Point mutations in a minibinder against a DUF2283 domain-containing protein

The target was a bacterial DUF2283 domain-containing protein.

Target sequence: MRLHVAQEADALYLRLDDSKIVESEEVSPGIVLDFNADNQVVGVEFLHLSRRTPSVETEKLVFETVPSVAAR

Starting binder sequence: SKERYRKYARKVLKIHEKAEKAGTFKKNAAKQIKKYLLEIINDPDISLEAILYAYTRILDLLEGYDGELVEEMKKIVKKAIKELEEALQ

The predicted pose of the binder on its target:
Amino acid sequence: MRLHVAQEADALYLRLDDSKIVESEEVSPGIVLDFNADNQVVGVEFLHLSRRTPSVETEKLVFETVPSVAAR
Amino acid sequence: SKERYRKYARKVLKIHEKAEKAGTFKKNAAKQIKKYLLEIINDPDISLEAILYAYTRILDLLEGYDGELVEEMKKIVKKAIKELEEALQ
């Protein structure tokens, strides 16, 4: 999984896996979904981040996980 | 300069129009490729970094397709990306 922060493009792009994109659709203003051949979402693009209210700060990125409880 | 990369994008757009007429792409993918190309061509304030990002997105979309026109587009897009990466180092 790879997150691209393209500050100069005012965009974030999250790529979930390396499968090829065969379809791409802007599902709402500034949100693009990329789909593989199995119709699974493999990428999400957020555009016009500075135009949001509140605007998105991309210079700081906090990664948080919720601990999992291993099944026995 | 930026005009070099706009010239590449105009060349790709002409091929893309031929590929669209030939039914090469799914409708929404074709629309999205065109959108990125037009941002490179028409935004007077676009930075080299934003041009590079747009080309990487175009390449990602092209990689899901095959054919002579698609390979021609990929060749130009890859050349633009390589030159932009070198220019931005």
């Amino acid at each position: 999984m790879r997150l691209h922060v393209a500050q100069e493009a005012d965009a974030l792009y999250l790529r979930l896996d390396d499968s090829k994109i065969v379809e791409s659709e802007e599902v709402s203003p500034g949100i693009v979904l990329d789909f593989n051949a199995d119709n699974q979402v493999v990428g999400v693009e957020f555009l016009h981040l500075s135009r949001r209210t509140p605007s998105v700060e991309t210079e700081k990125l906090v990664f948080e996980t919720v601990p999992s409880v291993a099944a026995r | 300069s930026k005009e070099r990369y706009r010239k590449y994008a105009r060349k790709v757009l002409k091929i893309h129009e031929k590929a669209e007429k030939a039914g090469t792409f799914k409708k929404n993918a074709a629309k999205q490729i065109k959108k990125y190309l037009l941002e490179i061509i028409n935004d007077p304030d676009i930075s080299l970094e934003a041009i590079l990002y747009a080309y990487t997105r175009i390449l990602d979309l092209l990689e899901g397709y095959d054919g002579e026109l698609v390979e021609e587009m990929k060749k130009i897009v890859k050349k633009a990306i390589k030159e932009l990466e070198e220019a931005l180092q």

All structures and outcomes described here were computationally predicted, not measured.

(1) The E63Q mutant, modelled in complex with the target, seemed no different as a binder from the starting design. In helix 3 of the binder, glutamate and glutamine alike only grazed target K20, which suggested that the negative charge contributed little. The starting design remained the running best.

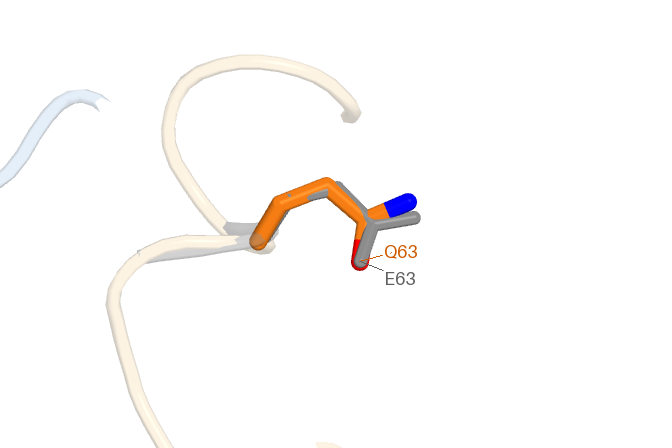
E63Q in close-up, with the old side chain in gray and the new one in orange; target residues, blue in close-ups, are too distant to be drawn here. Here and below, any dashes link polar atoms that lie close in one sampled model; only those that persist from model to model count as bonds in the text.

(2) When the binder took on R57S, its predicted engagement with the target was impaired. R57, in helix 3, had formed salt bridges with target D34 and E45 while lying against target Y13 and hydrogen-bonding to it. Serine scarcely reached E45, and binder Y36 and Y53 also lost their packing against that residue. New contacts elsewhere apparently could not replace a long, positive side chain at this acidic patch. R57 was retained.

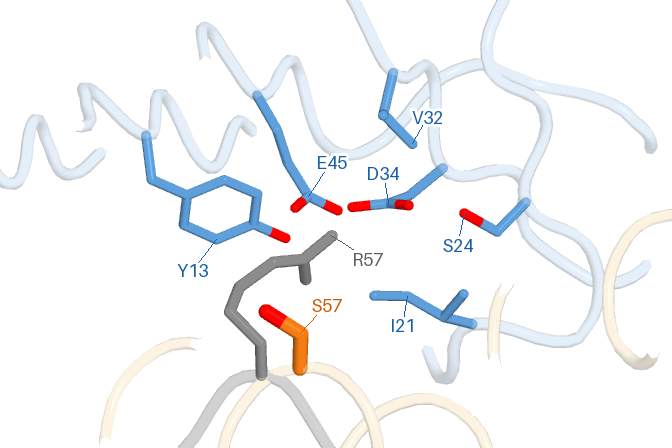
R57S, shown with target residues including Y13, D34 and E45.

(3) Once D60W was made, the modelled interaction with the target was strengthened. This helix 3 position exchanged a salt bridge with target R15 for packing against target H4 and Y13. Covering those rings with a broad indole probably outweighed both the lost ion pair and the contacts lost along binder helix 2, including the salt bridge from K35 to target E26. The mutant became the running best.

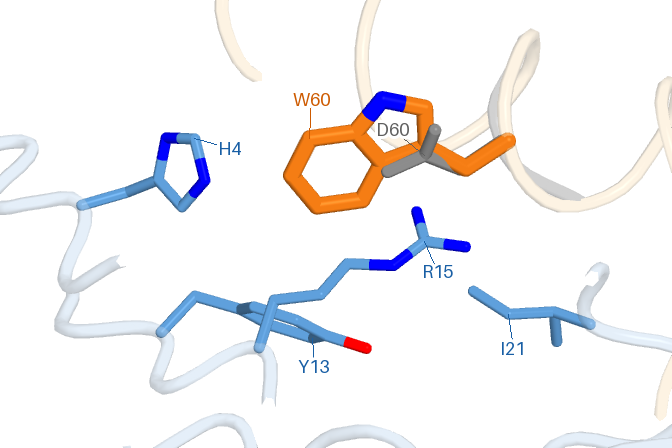
D60W, shown with target H4, Y13, R15 and I21.

(4) Where R57H was made, the binder's predicted affinity fell sharply. Histidine still rested against target Y13 and E45, but the salt bridges to target D34 and E45 disappeared, and binder W60 lost its contact with target H4. Being shorter than arginine and mostly uncharged at neutral pH, histidine was presumably a poor partner for the carboxylates. The mutation was discarded.

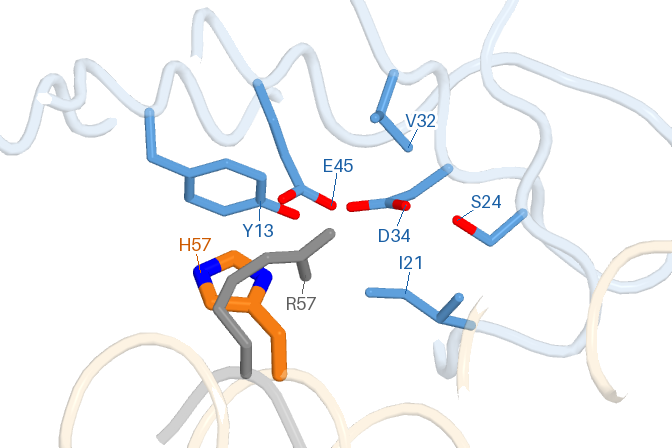
R57H, with target Y13, D34 and E45 among the surrounding residues.

(5) Next to the running best, the Y65K mutant was predicted to bind about equally well. Y65, in a binder loop, had leaned on target V22 and hydrogen-bonded to its backbone, whereas lysine made only glancing contact. The tyrosine's interactions therefore seemed to add little net benefit. The running best was unchanged.

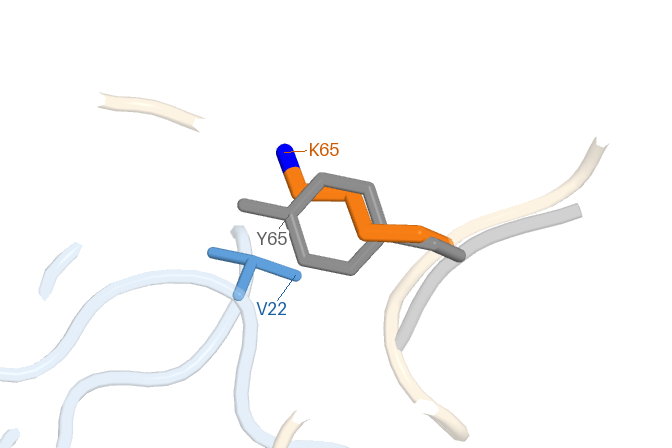
Y65K, shown beside target V22.

(6) The Y53M mutant was compared with the running best, and its computed binding was judged far worse. From helix 3, Y53 had covered target A6, A9 and A11 and hydrogen-bonded to target E45. Methionine kept contact with A11 and E45 but lost the hydrogen bond and the packing against A6 and A9, while binder W60 parted from target H4. The alanine-rich surface appeared to suit a large, rigid ring with a polar tip. Y53 was retained.

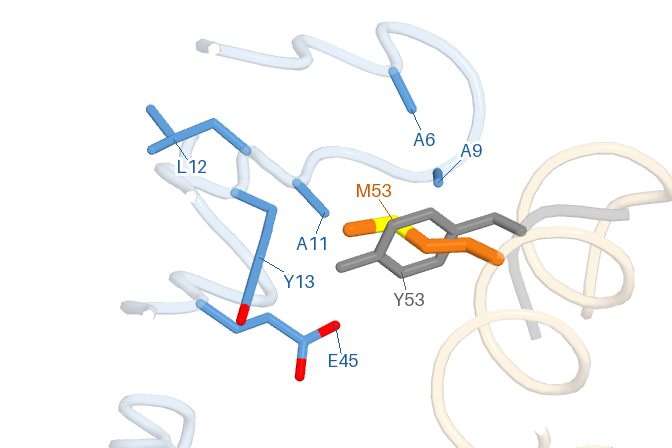
Y53M, shown with target residues including A6, A9, A11 and E45.

(7) Modelled with the target, the N28V mutant appeared to be a much weaker binder. This helix 2 position shifted its contact from target E23 to S24. The backbone of binder A29 lost its hydrogen bond to E23, and binder Q32 and Y65 lost their packing against target S24 and V22, respectively. A branched, nonpolar side chain may have fitted poorly against this polar strand and unsettled nearby contacts. The mutation was not carried forward.

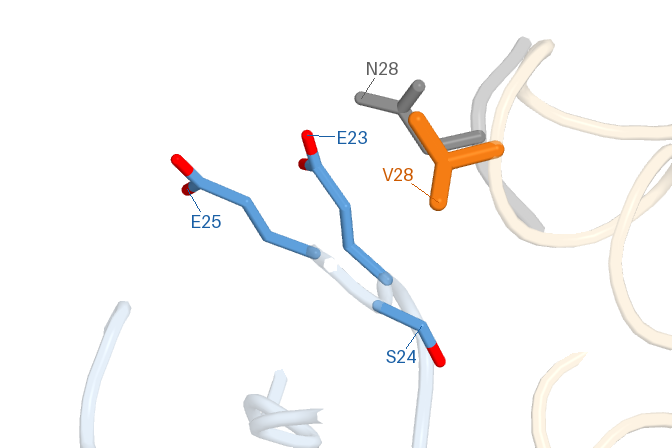
N28V, shown with target E23, S24 and E25.

(8) With E63Q introduced again, now alongside D60W, engagement with the target was expected to be preserved. As before, either side chain at this helix 3 position only brushed target K20, consistent with a peripheral role. The running best kept E63.

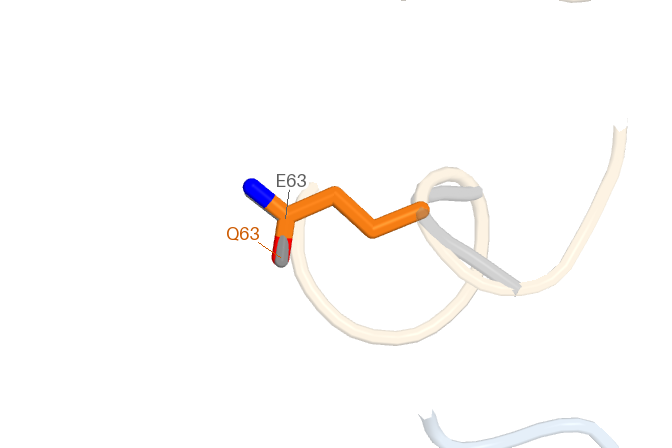
E63Q in close-up, with no target residue near enough to be drawn.

(9) Once R57Y was made, the predicted interaction was severely undermined. Tyrosine lay against target Y13 and D34 and formed hydrogen bonds with target S24 and D34, but it lost contact with target E45 and could form no salt bridges. Together with the serine and histidine mutants, this suggested that neutral contacts could not substitute for the charge and reach of arginine. The mutation was discarded.

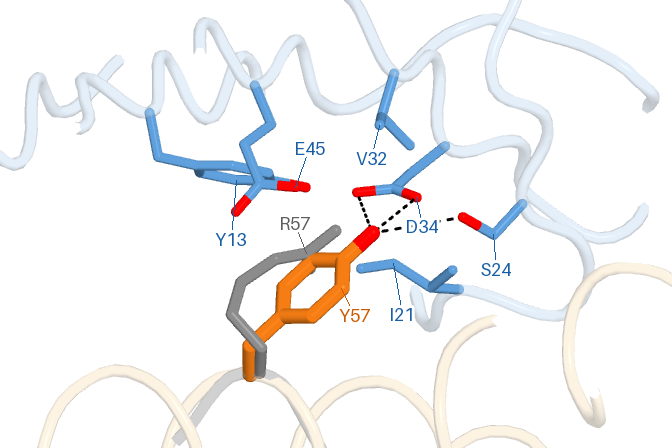
R57Y, shown with target residues including Y13, S24, D34 and E45.

(10) Where N28S was made, the binder's computed affinity climbed. Asparagine had simply rested against target E23, whereas serine hydrogen-bonded to E23 and to the backbone of target S24. Binder K26 also gained a salt bridge with E23. A small hydroxyl-bearing side chain probably matched this strand better than asparagine or valine did. The backbone hydrogen bond from binder A29 was lost here too, so its loss alone was unlikely to explain the N28V result. N28S joined D60W in the running best.

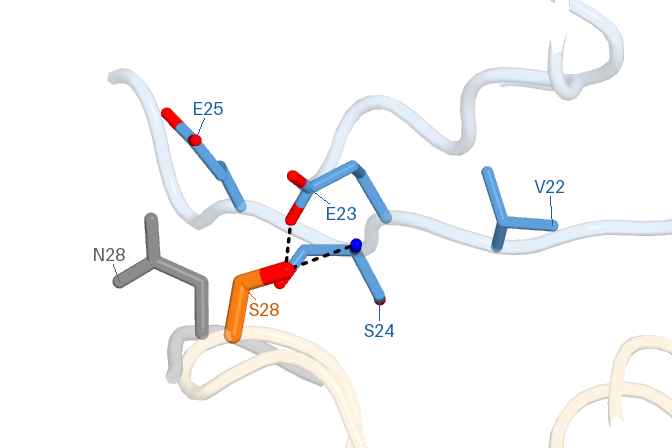
N28S, shown with target V22, E23, S24 and E25.

(11) Relative to the running best, the G64L mutant was predicted to bind far worse. G64, in helix 3, had been in marginal contact with target K20, I21 and V22. The mutant could not be placed reliably on the target, so its contacts offered no explanation. Leucine may have crowded the target or disfavored a backbone conformation open to glycine. G64 was retained.

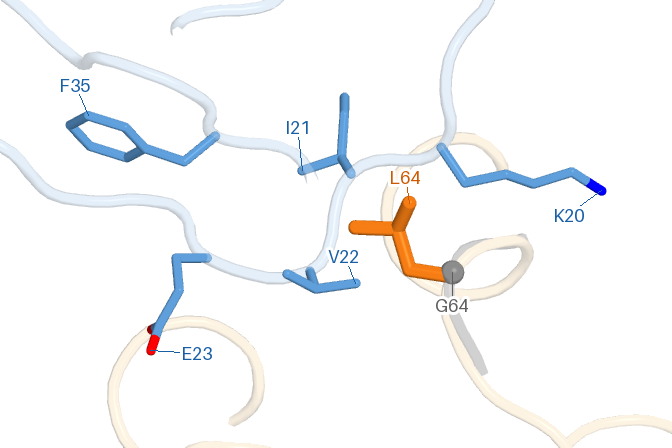
G64L laid onto the earlier design's pose, with target K20, I21, V22, E23 and F35.

(12) When the S47N mutant was assessed against the running best, its modelled binding was judged equivalent. Serine in this binder loop had hardly reached target E8, while asparagine lay against it and formed a hydrogen bond. The close approach of like charges between binder E49 and target E8 also disappeared. These changes looked favorable, so the contacts did not explain the lack of gain. The mutation was not adopted.

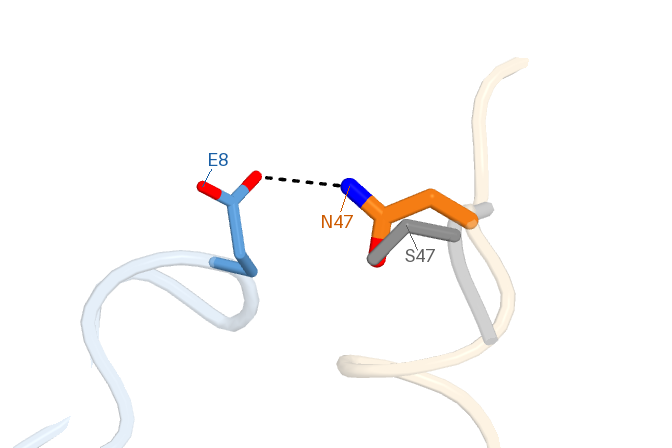
S47N, shown beside target E8.

(13) The A50G mutant, modelled in the complex, seemed a far weaker binder. A50, in helix 3, had sat against A9 in a helix of the target, whereas glycine only skimmed target E8 and A9. Removing the methyl group probably cost a snug hydrophobic contact, and the flexibility of glycine may also have destabilized the binder helix. A50 was retained.

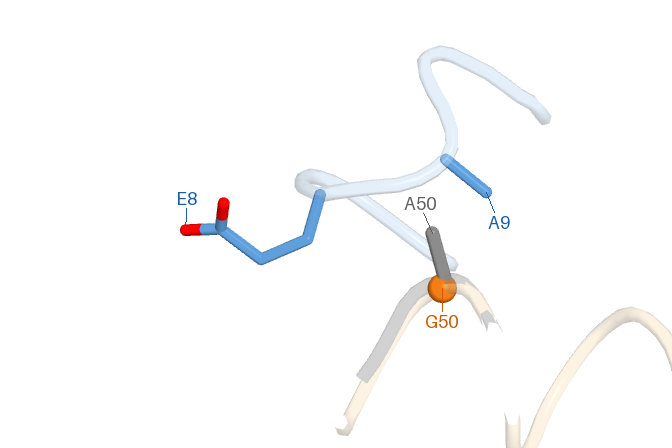
A50G, shown with target E8 and A9.

(14) When the binder took on R57H again, now with N28S present, its predicted engagement was greatly impaired. Histidine once more kept the packing against target Y13 and E45 but lost the salt bridges to D34 and E45. Binder Y53 and W60 also lost contact with target A6 and H4, respectively. The gain at position 28 apparently did not lessen the dependence on arginine, and the running best stood.

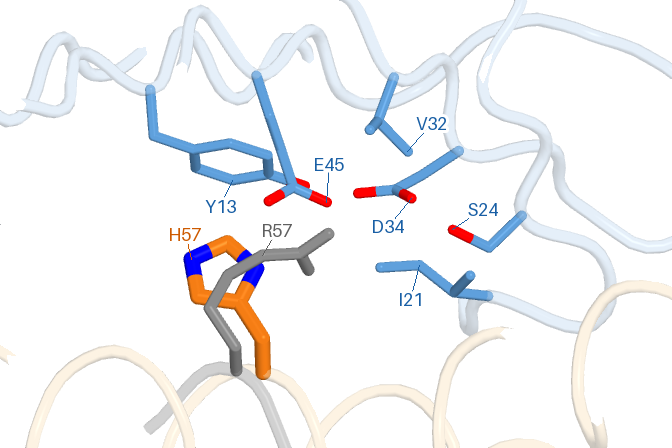
R57H, shown with target Y13, I21, S24, V32, D34 and E45.

(15) Once Y53H was made, the computed interaction was greatly weakened. Like tyrosine, histidine contacted target A6, A9 and A11 and hydrogen-bonded to target E45, so the contacts did not account for the result. The smaller, more polar ring may have buried the alanine surface less effectively. As with methionine, reproducing some features of tyrosine seemed insufficient, and Y53 was kept.

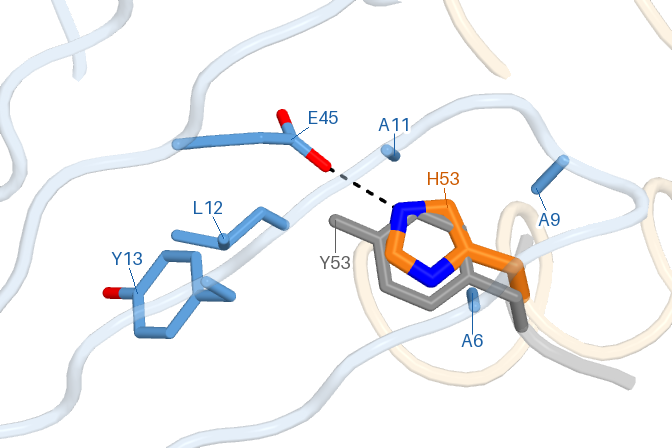
Y53H, with target A6, A9, A11 and E45 among the residues drawn.

(16) Where Y36R was made, the binder's predicted affinity rose. At this helix 2 position, a hydrogen bond to target E45 became a salt bridge. Binder Y53 regained its packing against E45, and binder K35 its salt bridge with target E26, although that bridge had also returned in mutants that fared poorly. The likeliest source of the gain was additional positive charge at the acidic patch already engaged by binder R57. Y36R was carried forward.

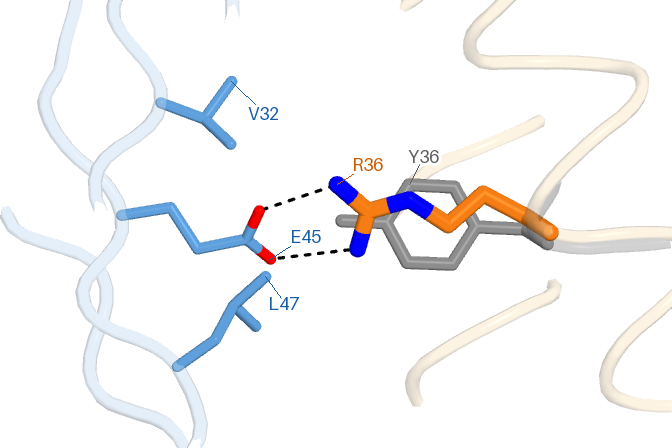
Y36R, shown with target V32, E45 and L47.

The best design overall combined N28S, Y36R and D60W. It was predicted to bind far better than the starting design, and its interface was modelled with confidence.

Final binder sequence: SKERYRKYARKVLKIHEKAEKAGTFKKSAAKQIKKRLLEIINDPDISLEAILYAYTRILWLLEGYDGELVEEMKKIVKKAIKELEEALQ

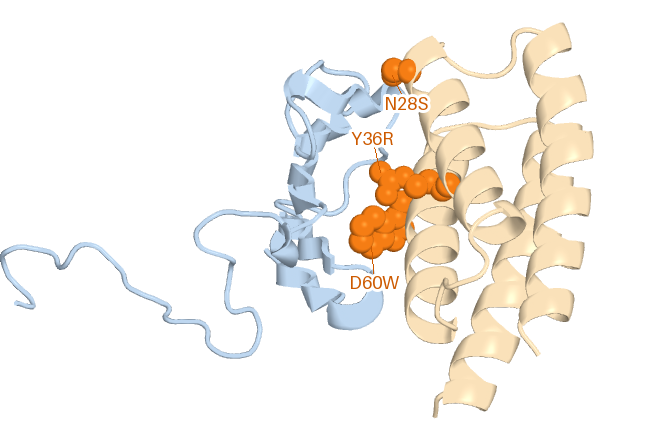
The whole final complex, with the target in pale blue, the binder in pale orange and the mutated side chains S28, R36 and W60 as orange spheres.

The predictions favored a binder that met the target's acidic residues with long, positive side chains and covered the neighboring surface with large aromatic rings. Arginine was preferred at binder position 57, facing target D34 and E45, and at position 36, also facing E45. Tyrosine at binder position 53 suited target A6, A9 and A11 while reaching E45, alanine at position 50 fitted against target A9, and tryptophan at position 60 covered target H4 and Y13. Along the target strand bearing E23 and S24, the models favored a small hydrogen-bonding residue, serine, at binder position 28.

The predictions argued against short or neutral replacements for binder R57, smaller substitutes for Y53, glycine at position 50, a branched nonpolar residue at position 28 and the bulk of leucine at position 64. Binder positions 47, 63 and 65 were largely indifferent to the mutations tried, even where a hydrogen bond was gained or lost.